# Fitting a minibinder to an abortive phage infection protein

The starting design is an 88-residue minibinder that lays its third helix across an abortive phage infection protein from Bacillaceae, or possibly one domain of it. The structures and binding changes described here all come from computation, with nothing measured in a lab.

Target sequence: MVELTNQEIQDILNKLRDGELEEYCVSKEDFMAFRKVLIEREDFKHFHGTAKRGGSIVYRYTKDPRS

Starting binder: NNKKGKSYNVTDKDIKKLVKERFPFLEKELNKAGFSKKEKKIVRKKMLKASKKAIKPTGIIESLAAARSIVYYVTYIVLDDVIWDKKQ

Modelled complex:
Amino acid sequence: MVELTNQEIQDILNKLRDGELEEYCVSKEDFMAFRKVLIEREDFKHFHGTAKRGGSIVYRYTKDPRS
Amino acid sequence: NNKKGKSYNVTDKDIKKLVKERFPFLEKELNKAGFSKKEKKIVRKKMLKASKKAIKPTGIIESLAAARSIVYYVTYIVLDDVIWDKKQ
Repeated sequence: MVELTNQEIQDILNKLRDGELEEYCVSKEDFMAFRKVLIEREDFKHFHGTAKRGGSIVYRYTKDPRS
Repeated sequence: NNKKGKSYNVTDKDIKKLVKERFPFLEKELNKAGFSKKEKKIVRKKMLKASKKAIKPTGIIESLAAARSIVYYVTYIVLDDVIWDKKQ
């Protein structure tokens, strides 16, 4: 099993923020590691996760924070 | 109802049952964060609403296990939102 590092997760989140990635699909195996990094970000509320069948979550970045 | 490849129409009753099953985990995390009984009731309502929003637009899901997986992730999304809001 290959686990994402915190730096790799930060890079993905930065790419989503900057528009270099439109979306990123987080596997069930990576979810907890991804979540731990995401919840500490100042822009946490700008990330929108959509749960997919099969146990993954697709994250996208929005310019308006989630209310 | 965990048969792979079979379509399943998830009802409000199904979603309420899944939320009821999962809420004890969320409640434990809320207790650690100092949420009151009144606040926990509000969060449970948010969890149910978010679970319905995540499941019902598609309407058709391959199994109750797939719906349960969605509720699992919604639990963390809701938890993290309310923890963030309480810190602000």

Along that helix, the binder's Ile70 and Tyr73 rest on a patch formed by the target's Phe31, Ala51, Gly55 and Ile57, while Tyr76 covers target Phe31, Met32 and Arg35. Farther on, binder Trp84 lies against target Glu42, Phe44 and Lys45, and binder Asp80, Asp81 and Asp85 form salt bridges with target Arg35, Arg66 and Lys45, respectively. The loop leading into the helix meets target Arg53.

Each variant makes one or more swaps in the top binder so far, the running best, and is compared with it.

## The contact helix and outlying loops

Is the combination of Tyr73Asp, Asp81Leu and Trp84Tyr harmful or helpful? Very harmful, by prediction. Tyr73 starts against target Phe31, Gly55 and Ile57, with a hydrogen bond to the Gly55 backbone. The swaps put a charge at this greasy spot, remove the acid paired with target Arg66 and shrink the ring beside target Phe44. Any could matter, and the variant has no reliable pose to inspect.

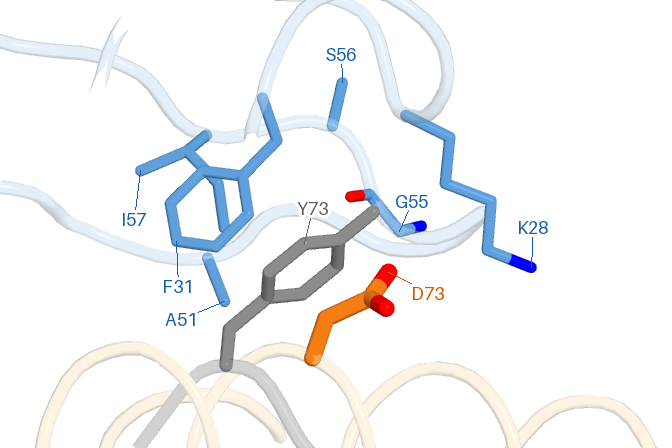
Tyr73Asp, with the old side chain in gray, the new one in orange, and target Lys28, Phe31, Ala51, Gly55 and Ile57 in blue. The close-ups each come from a single predicted structure, whose polar contacts are dashed; a bond that most other predictions lack is treated as absent in the text.

Does the Lys6Gly variant bind better or worse than the running best? Better, the prediction says, so it is carried forward. Neither residue at this loop position keeps a contact with the target. Elsewhere, binder Ile70 gains packing against target Arg53, and binder Ile77 against target Ile57, though the contacts don't explain how a distant glycine brings that about.

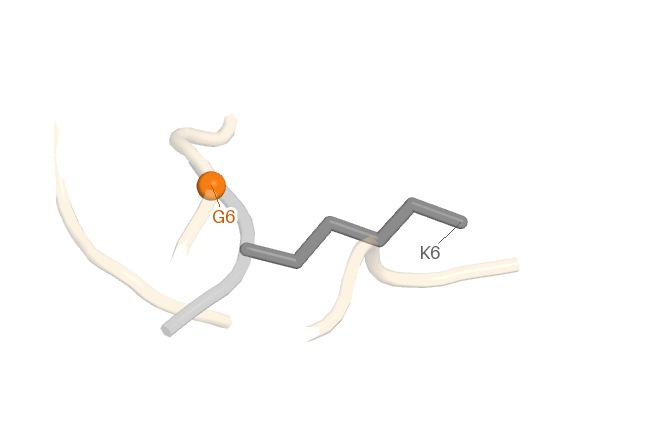
Lys6Gly, with no target residue near enough to draw.

What happens to binding with Tyr73Ala, Trp84Lys and Asp85Glu? It is predicted to fall sharply, leaving no trustworthy pose. Glutamate keeps the charge that pairs with target Lys45, so the likelier culprits are the lost rings, Tyr73 against target Phe31 and Ile57 and Trp84 against target Phe44 and Lys45. Their effects cannot be separated here.

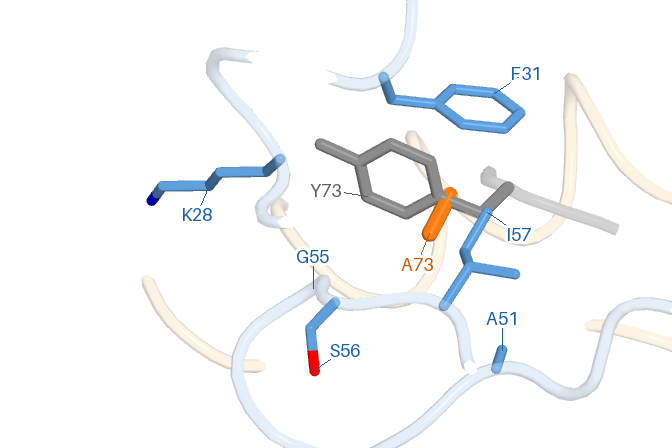
Tyr73Ala among target Lys28, Phe31, Ala51, Gly55 and Ile57.

Does Thr58Ile help or hurt? It hurts modelled binding badly. Binder Thr58 sits in a loop without a lasting target contact, and the variant cannot be placed with confidence. Perhaps threonine's hydroxyl helps shape the loop, but the contacts offer no explanation.

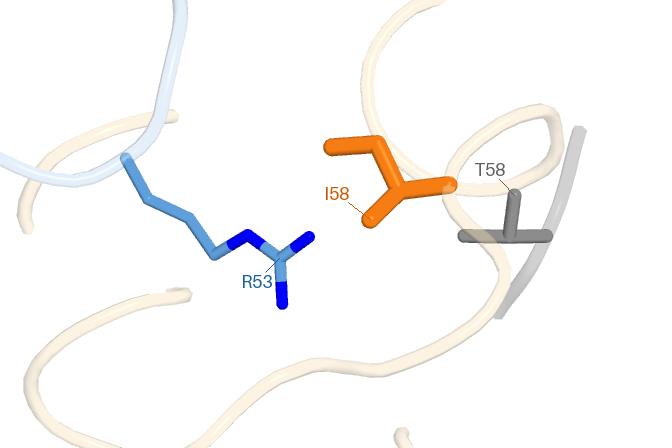
Thr58Ile near target Arg53, with the variant laid onto the earlier design's pose.

## The patch around target Phe31 and Ile57

Would a variant with Tyr73Phe and Ile77Ser bind better or worse? Far worse, as computed, and its position on the target is uncertain. Phenylalanine retains the ring that meets target Phe31 and Ile57, whereas serine gives up the hydrophobic bulk that Ile77 sets against target Gly49 and Ile57. That makes serine the more natural suspect, although neither swap is tested alone.

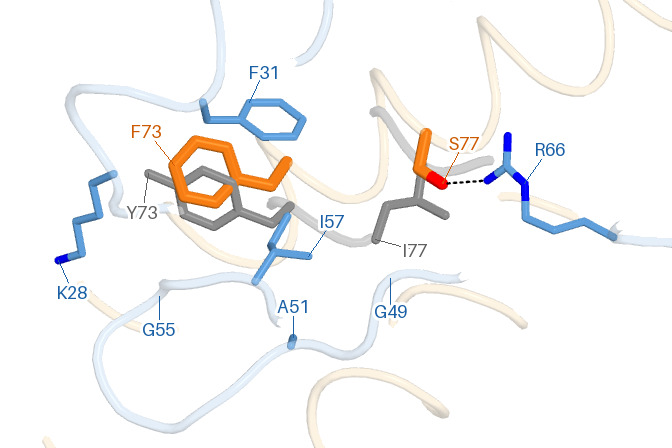
Tyr73Phe and Ile77Ser with target Phe31, Gly49, Gly55 and Ile57.

Suppose Tyr73Met, Ile77Lys and Trp84Lys go in together: what happens? Predicted binding drops steeply, and no dependable pose emerges. A flexible chain replaces the ring on target Phe31, while lysines replace the hydrophobic groups on target Ile57 and Phe44. Burying charge is costly, and a target face already rich in lysine and arginine may also repel it.

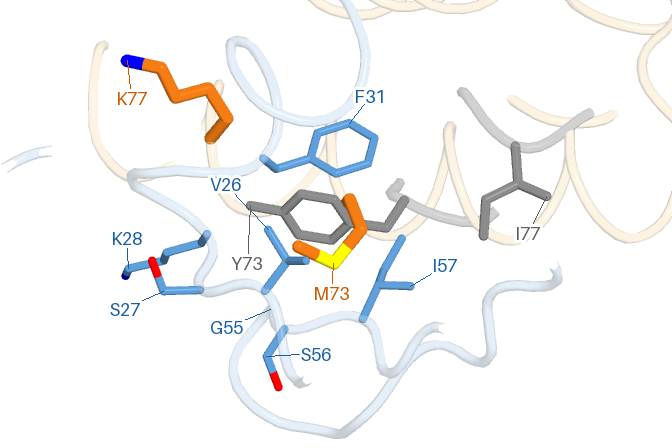
Tyr73Met and Ile77Lys near target Lys28, Phe31, Gly55 and Ile57.

Is Tyr73Leu alone harmful or helpful? Strongly harmful, according to the model. Leucine still touches target Phe31 and Ile57 and adds Ala51, but loses tyrosine's contact with Gly55. Being hydrophobic is apparently not enough here, and the side chain's shape may matter too.

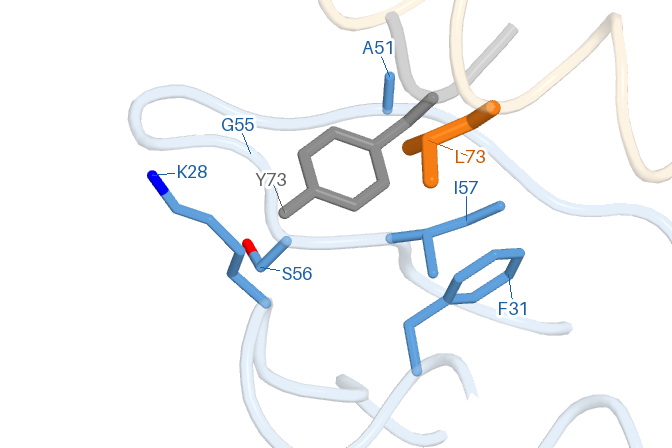
Tyr73Leu beside target Phe31, Ala51, Gly55 and Ile57.

How does a variant combining Phe25Lys, Ile60Leu and Tyr73Ile compare with the running best? It is predicted to bind better, so all three swaps are carried forward. Ile73 reaches target Phe31, Ala51 and Ile57 as leucine does, but also keeps Gly55. Its branch close to the backbone may suit the patch, though the credit could belong to any of the swaps.

Binder position 25, in the first helix, stays off the target. Leu60 only grazes target Arg53, where Ile60 makes a backbone hydrogen bond, and binder Ile61 loses its packing there. Meanwhile, binder Trp84 picks up target Glu42.

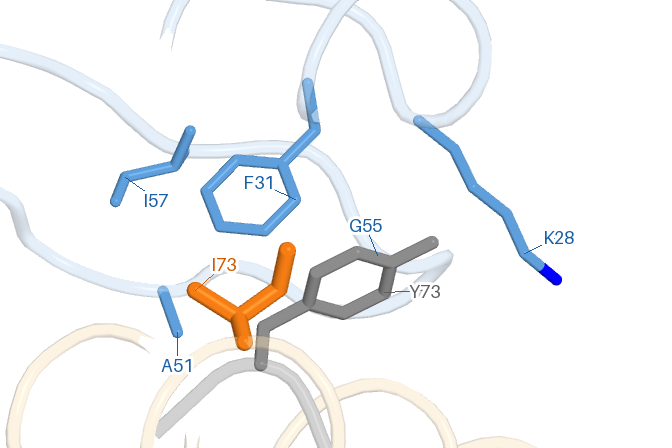
Tyr73Ile beside target Lys28, Phe31, Ala51, Gly55 and Ile57.

What does Ser69His do to binding? In the prediction, it stays about level, so the running best keeps serine. Ser69 only brushes target Lys28 and Gly55, while histidine nestles against both and hydrogen bonds to the Gly55 backbone. The cost of ordering a larger side chain and stripping away its water may offset those gains.

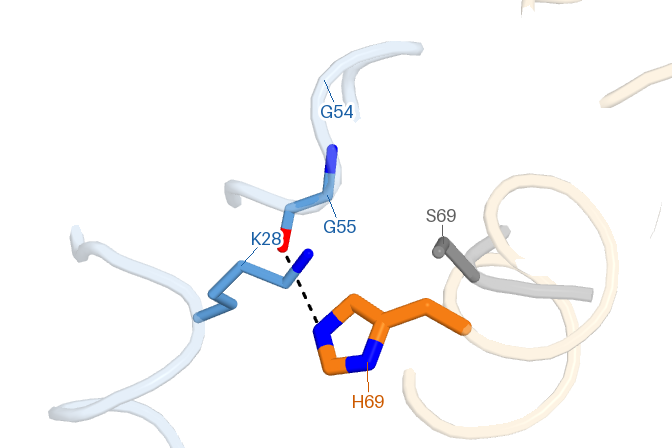
Ser69His with target Lys28, Gly54 and Gly55.

## Along the helix and around target Arg35

Are Leu60Asp and Tyr76Asp helpful or harmful together? Very harmful, in the computed comparison. Asp60 turns a glancing contact with target Arg53 into a backbone hydrogen bond. Asp76 still meets target Phe31 and Arg35, even forming a salt bridge with the latter, but loses Met32. Binder Ile77 gains target Phe31 as binder Tyr72 loses it, and binder Asp80 leaves target Phe44. The new polar bonds plausibly cannot repay the loss of tyrosine's broad packing surface.

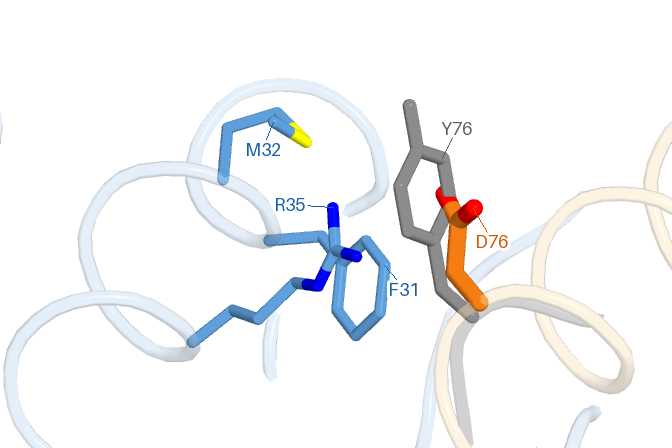
Tyr76Asp against target Phe31, Met32 and Arg35.

Does the variant carrying Thr58Val and Trp84Lys bind better or worse? Much worse, by prediction. Trp84 spreads over target Arg41, Glu42, Phe44 and Lys45, while lysine keeps only Phe44 and Lys45 and brings like charges together. Position 58 makes no stable contact either way, but given the Thr58Ile result, valine could share the blame.

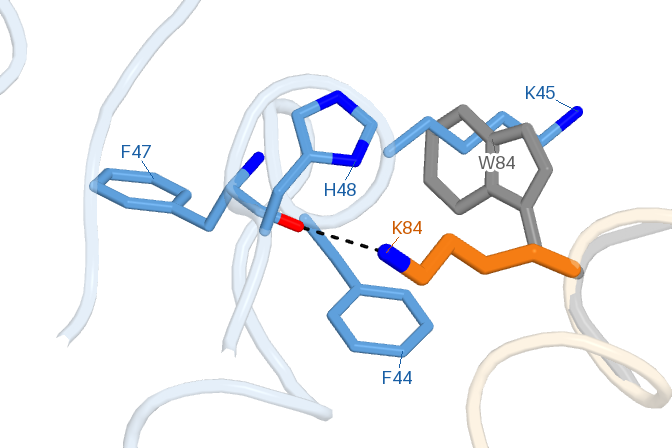
Trp84Lys near target Phe44, Lys45, Phe47 and His48, with the old binder laid onto the new pose.

What happens when Ile70Pro is introduced? Expected binding falls a long way, with no convincing placement on the target. In the running best, Ile70 leans on target Lys52. Proline lacks the backbone hydrogen that helical bonding needs, so it probably distorts the helix carrying most of the interface.

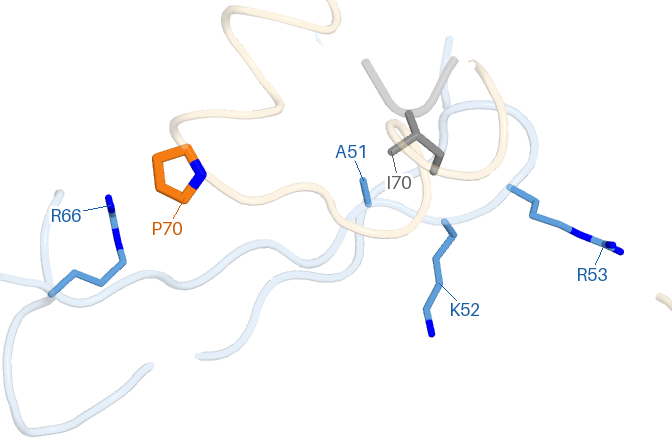
Ile70Pro near target Ala51, Lys52, Arg53 and Arg66, with the variant laid onto the earlier design's pose.

Do Tyr76Asn and Asp81Lys help or harm? They do considerable harm to predicted binding, and the pose is unresolved. Asparagine is probably too small and polar to cover target Phe31, Met32 and Arg35 as tyrosine does. Lysine reverses the charge that pairs with target Arg66. Either change might account for the drop.

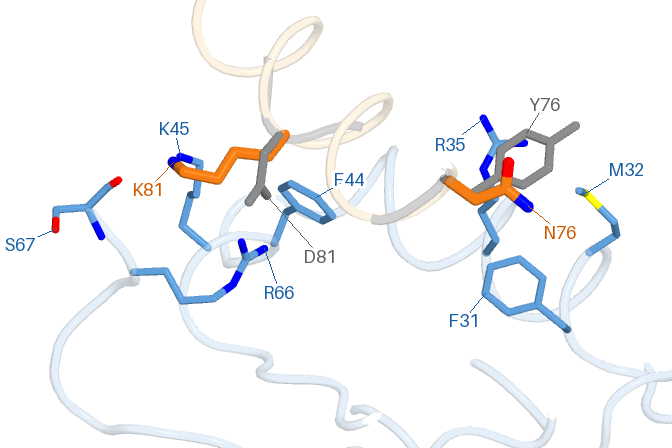
Tyr76Asn and Asp81Lys laid onto the earlier design's pose, near target Phe31, Met32, Arg35, Lys45 and Arg66.

## The rim of the interface and target Arg53

Does the Glu62Gln variant bind better or worse? Neither: binding is computed to be about the same, and the swap is not kept. Glu62 just skims target Arg53, and glutamine holds no contact, suggesting that this loop charge contributes little in this design.

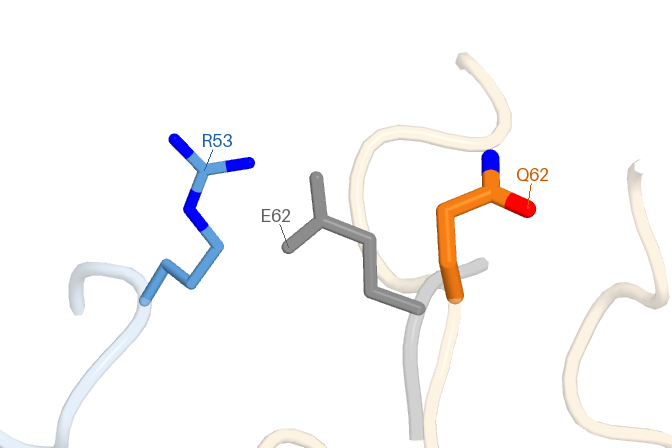
Glu62Gln near target Arg53.

How does binding respond to Leu79Glu? The model predicts a large decrease and cannot settle on a pose. Leu79 has only a faint contact with target Arg35, which hardly explains the loss. Leucine may support the binder's own fold, or another acid beside binder Asp80 and Asp81 may unsettle the helix.

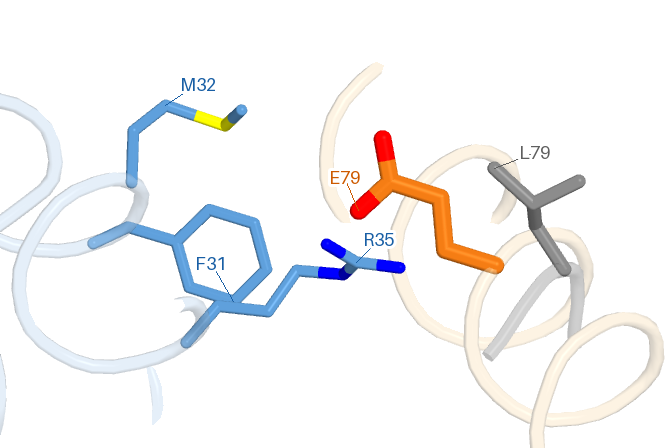
Leu79Glu with target Phe31, Met32 and Arg35.

Is pairing Ile61Val with Tyr72Lys harmful or helpful? Helpful, by prediction, and both swaps join the running best. Val61 lightly touches target Arg53, where Ile61 has no lasting contact. Lys72 keeps tyrosine's contact with target Met32 but gives up Phe31. Nearby, binder Glu62 gains a backbone-to-backbone hydrogen bond with target Arg53, and binder Glu62 and Ala66 both settle against target Gly54. Together, the swaps may let the loop and the start of the helix sit closer.

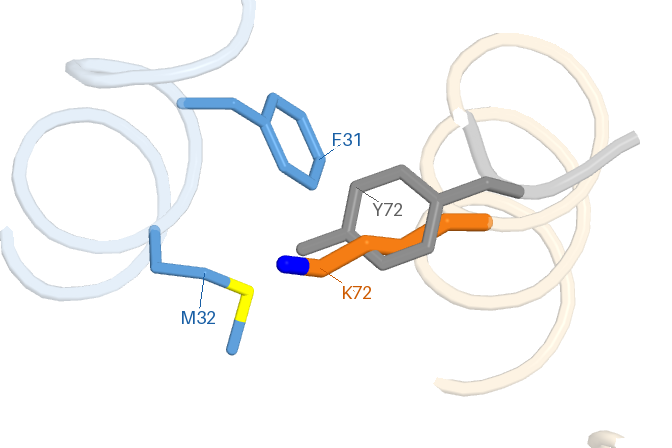
Tyr72Lys beside target Phe31 and Met32.

Would a variant with Leu18Phe and Pro57Lys bind better or worse? About the same, the prediction says, so neither swap is kept. Binder position 18, in the first helix, remains off the interface. Binder Lys57 grazes target Thr50, where proline makes no regular contact, and binder Thr58 gains target Lys52. These peripheral touches seem to add little.

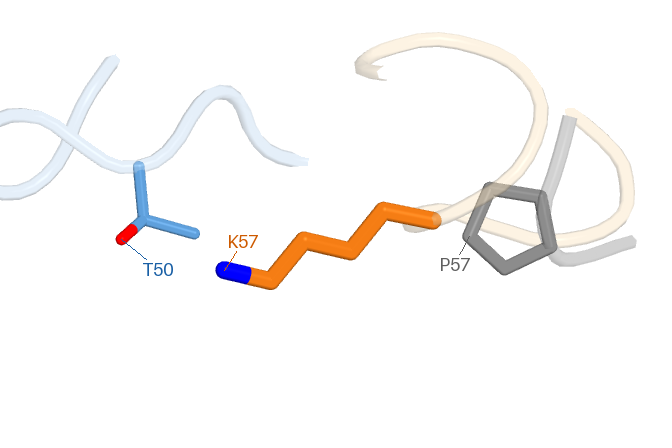
Pro57Lys near target Thr50.

## The whole interface

The best design overall carries Lys6Gly, Phe25Lys, Ile60Leu, Ile61Val, Tyr72Lys and Tyr73Ile. It is predicted to bind far better than the start, with a confidently modelled interface.

Final binder: NNKKGGSYNVTDKDIKKLVKERFPKLEKELNKAGFSKKEKKIVRKKMLKASKKAIKPTGLVESLAAARSIVKIVTYIVLDDVIWDKKQ

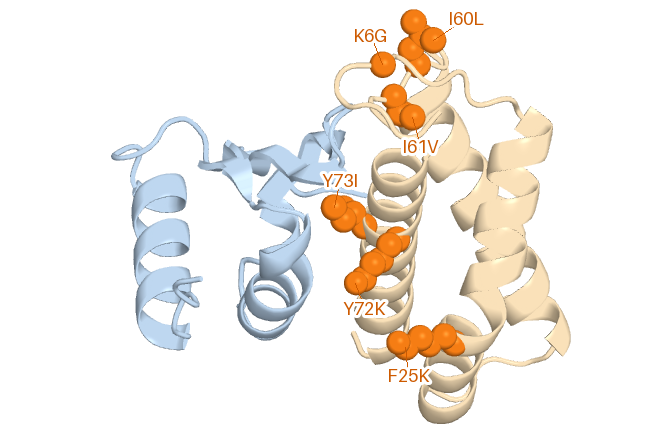
The final complex, with the target in pale blue, the binder in pale orange and side chains that differ from the start as orange spheres.

The predictions favor an intact helix with a well-fitted hydrophobic face. In the final design, binder Ile70 meets target Ala51 and Arg53, and binder Ile73 sits on target Phe31 and Ile57. Shape seems important at 73, where tyrosine and isoleucine appear in favored designs but leucine fares poorly. Large aromatics look best at binder 76, over target Phe31, Met32 and Arg35, and at binder 84, over target Glu42, Phe44 and Lys45. Isoleucine also looks worth keeping at binder 77, although positions 76, 77 and 84 only ever change alongside others.

Around that face, the favored designs keep acids at binder 80, 81 and 85, opposite target Arg35, Arg66 and Lys45. In the final model, binder Leu60 and Glu62 hold target Arg53 through backbone hydrogen bonds, so loop shape may count for more than side chain identity. Binder Ser69 bonds to the backbone of target Gly55 without needing histidine's bulk.

The predictions argue against small or charged residues at binder 73, 76, 77 and 84, a positive charge at 81, proline at 70 and an acid at 79. They also favor leaving binder Thr58 alone, since even a residue with no lasting hold on the target can be costly to change.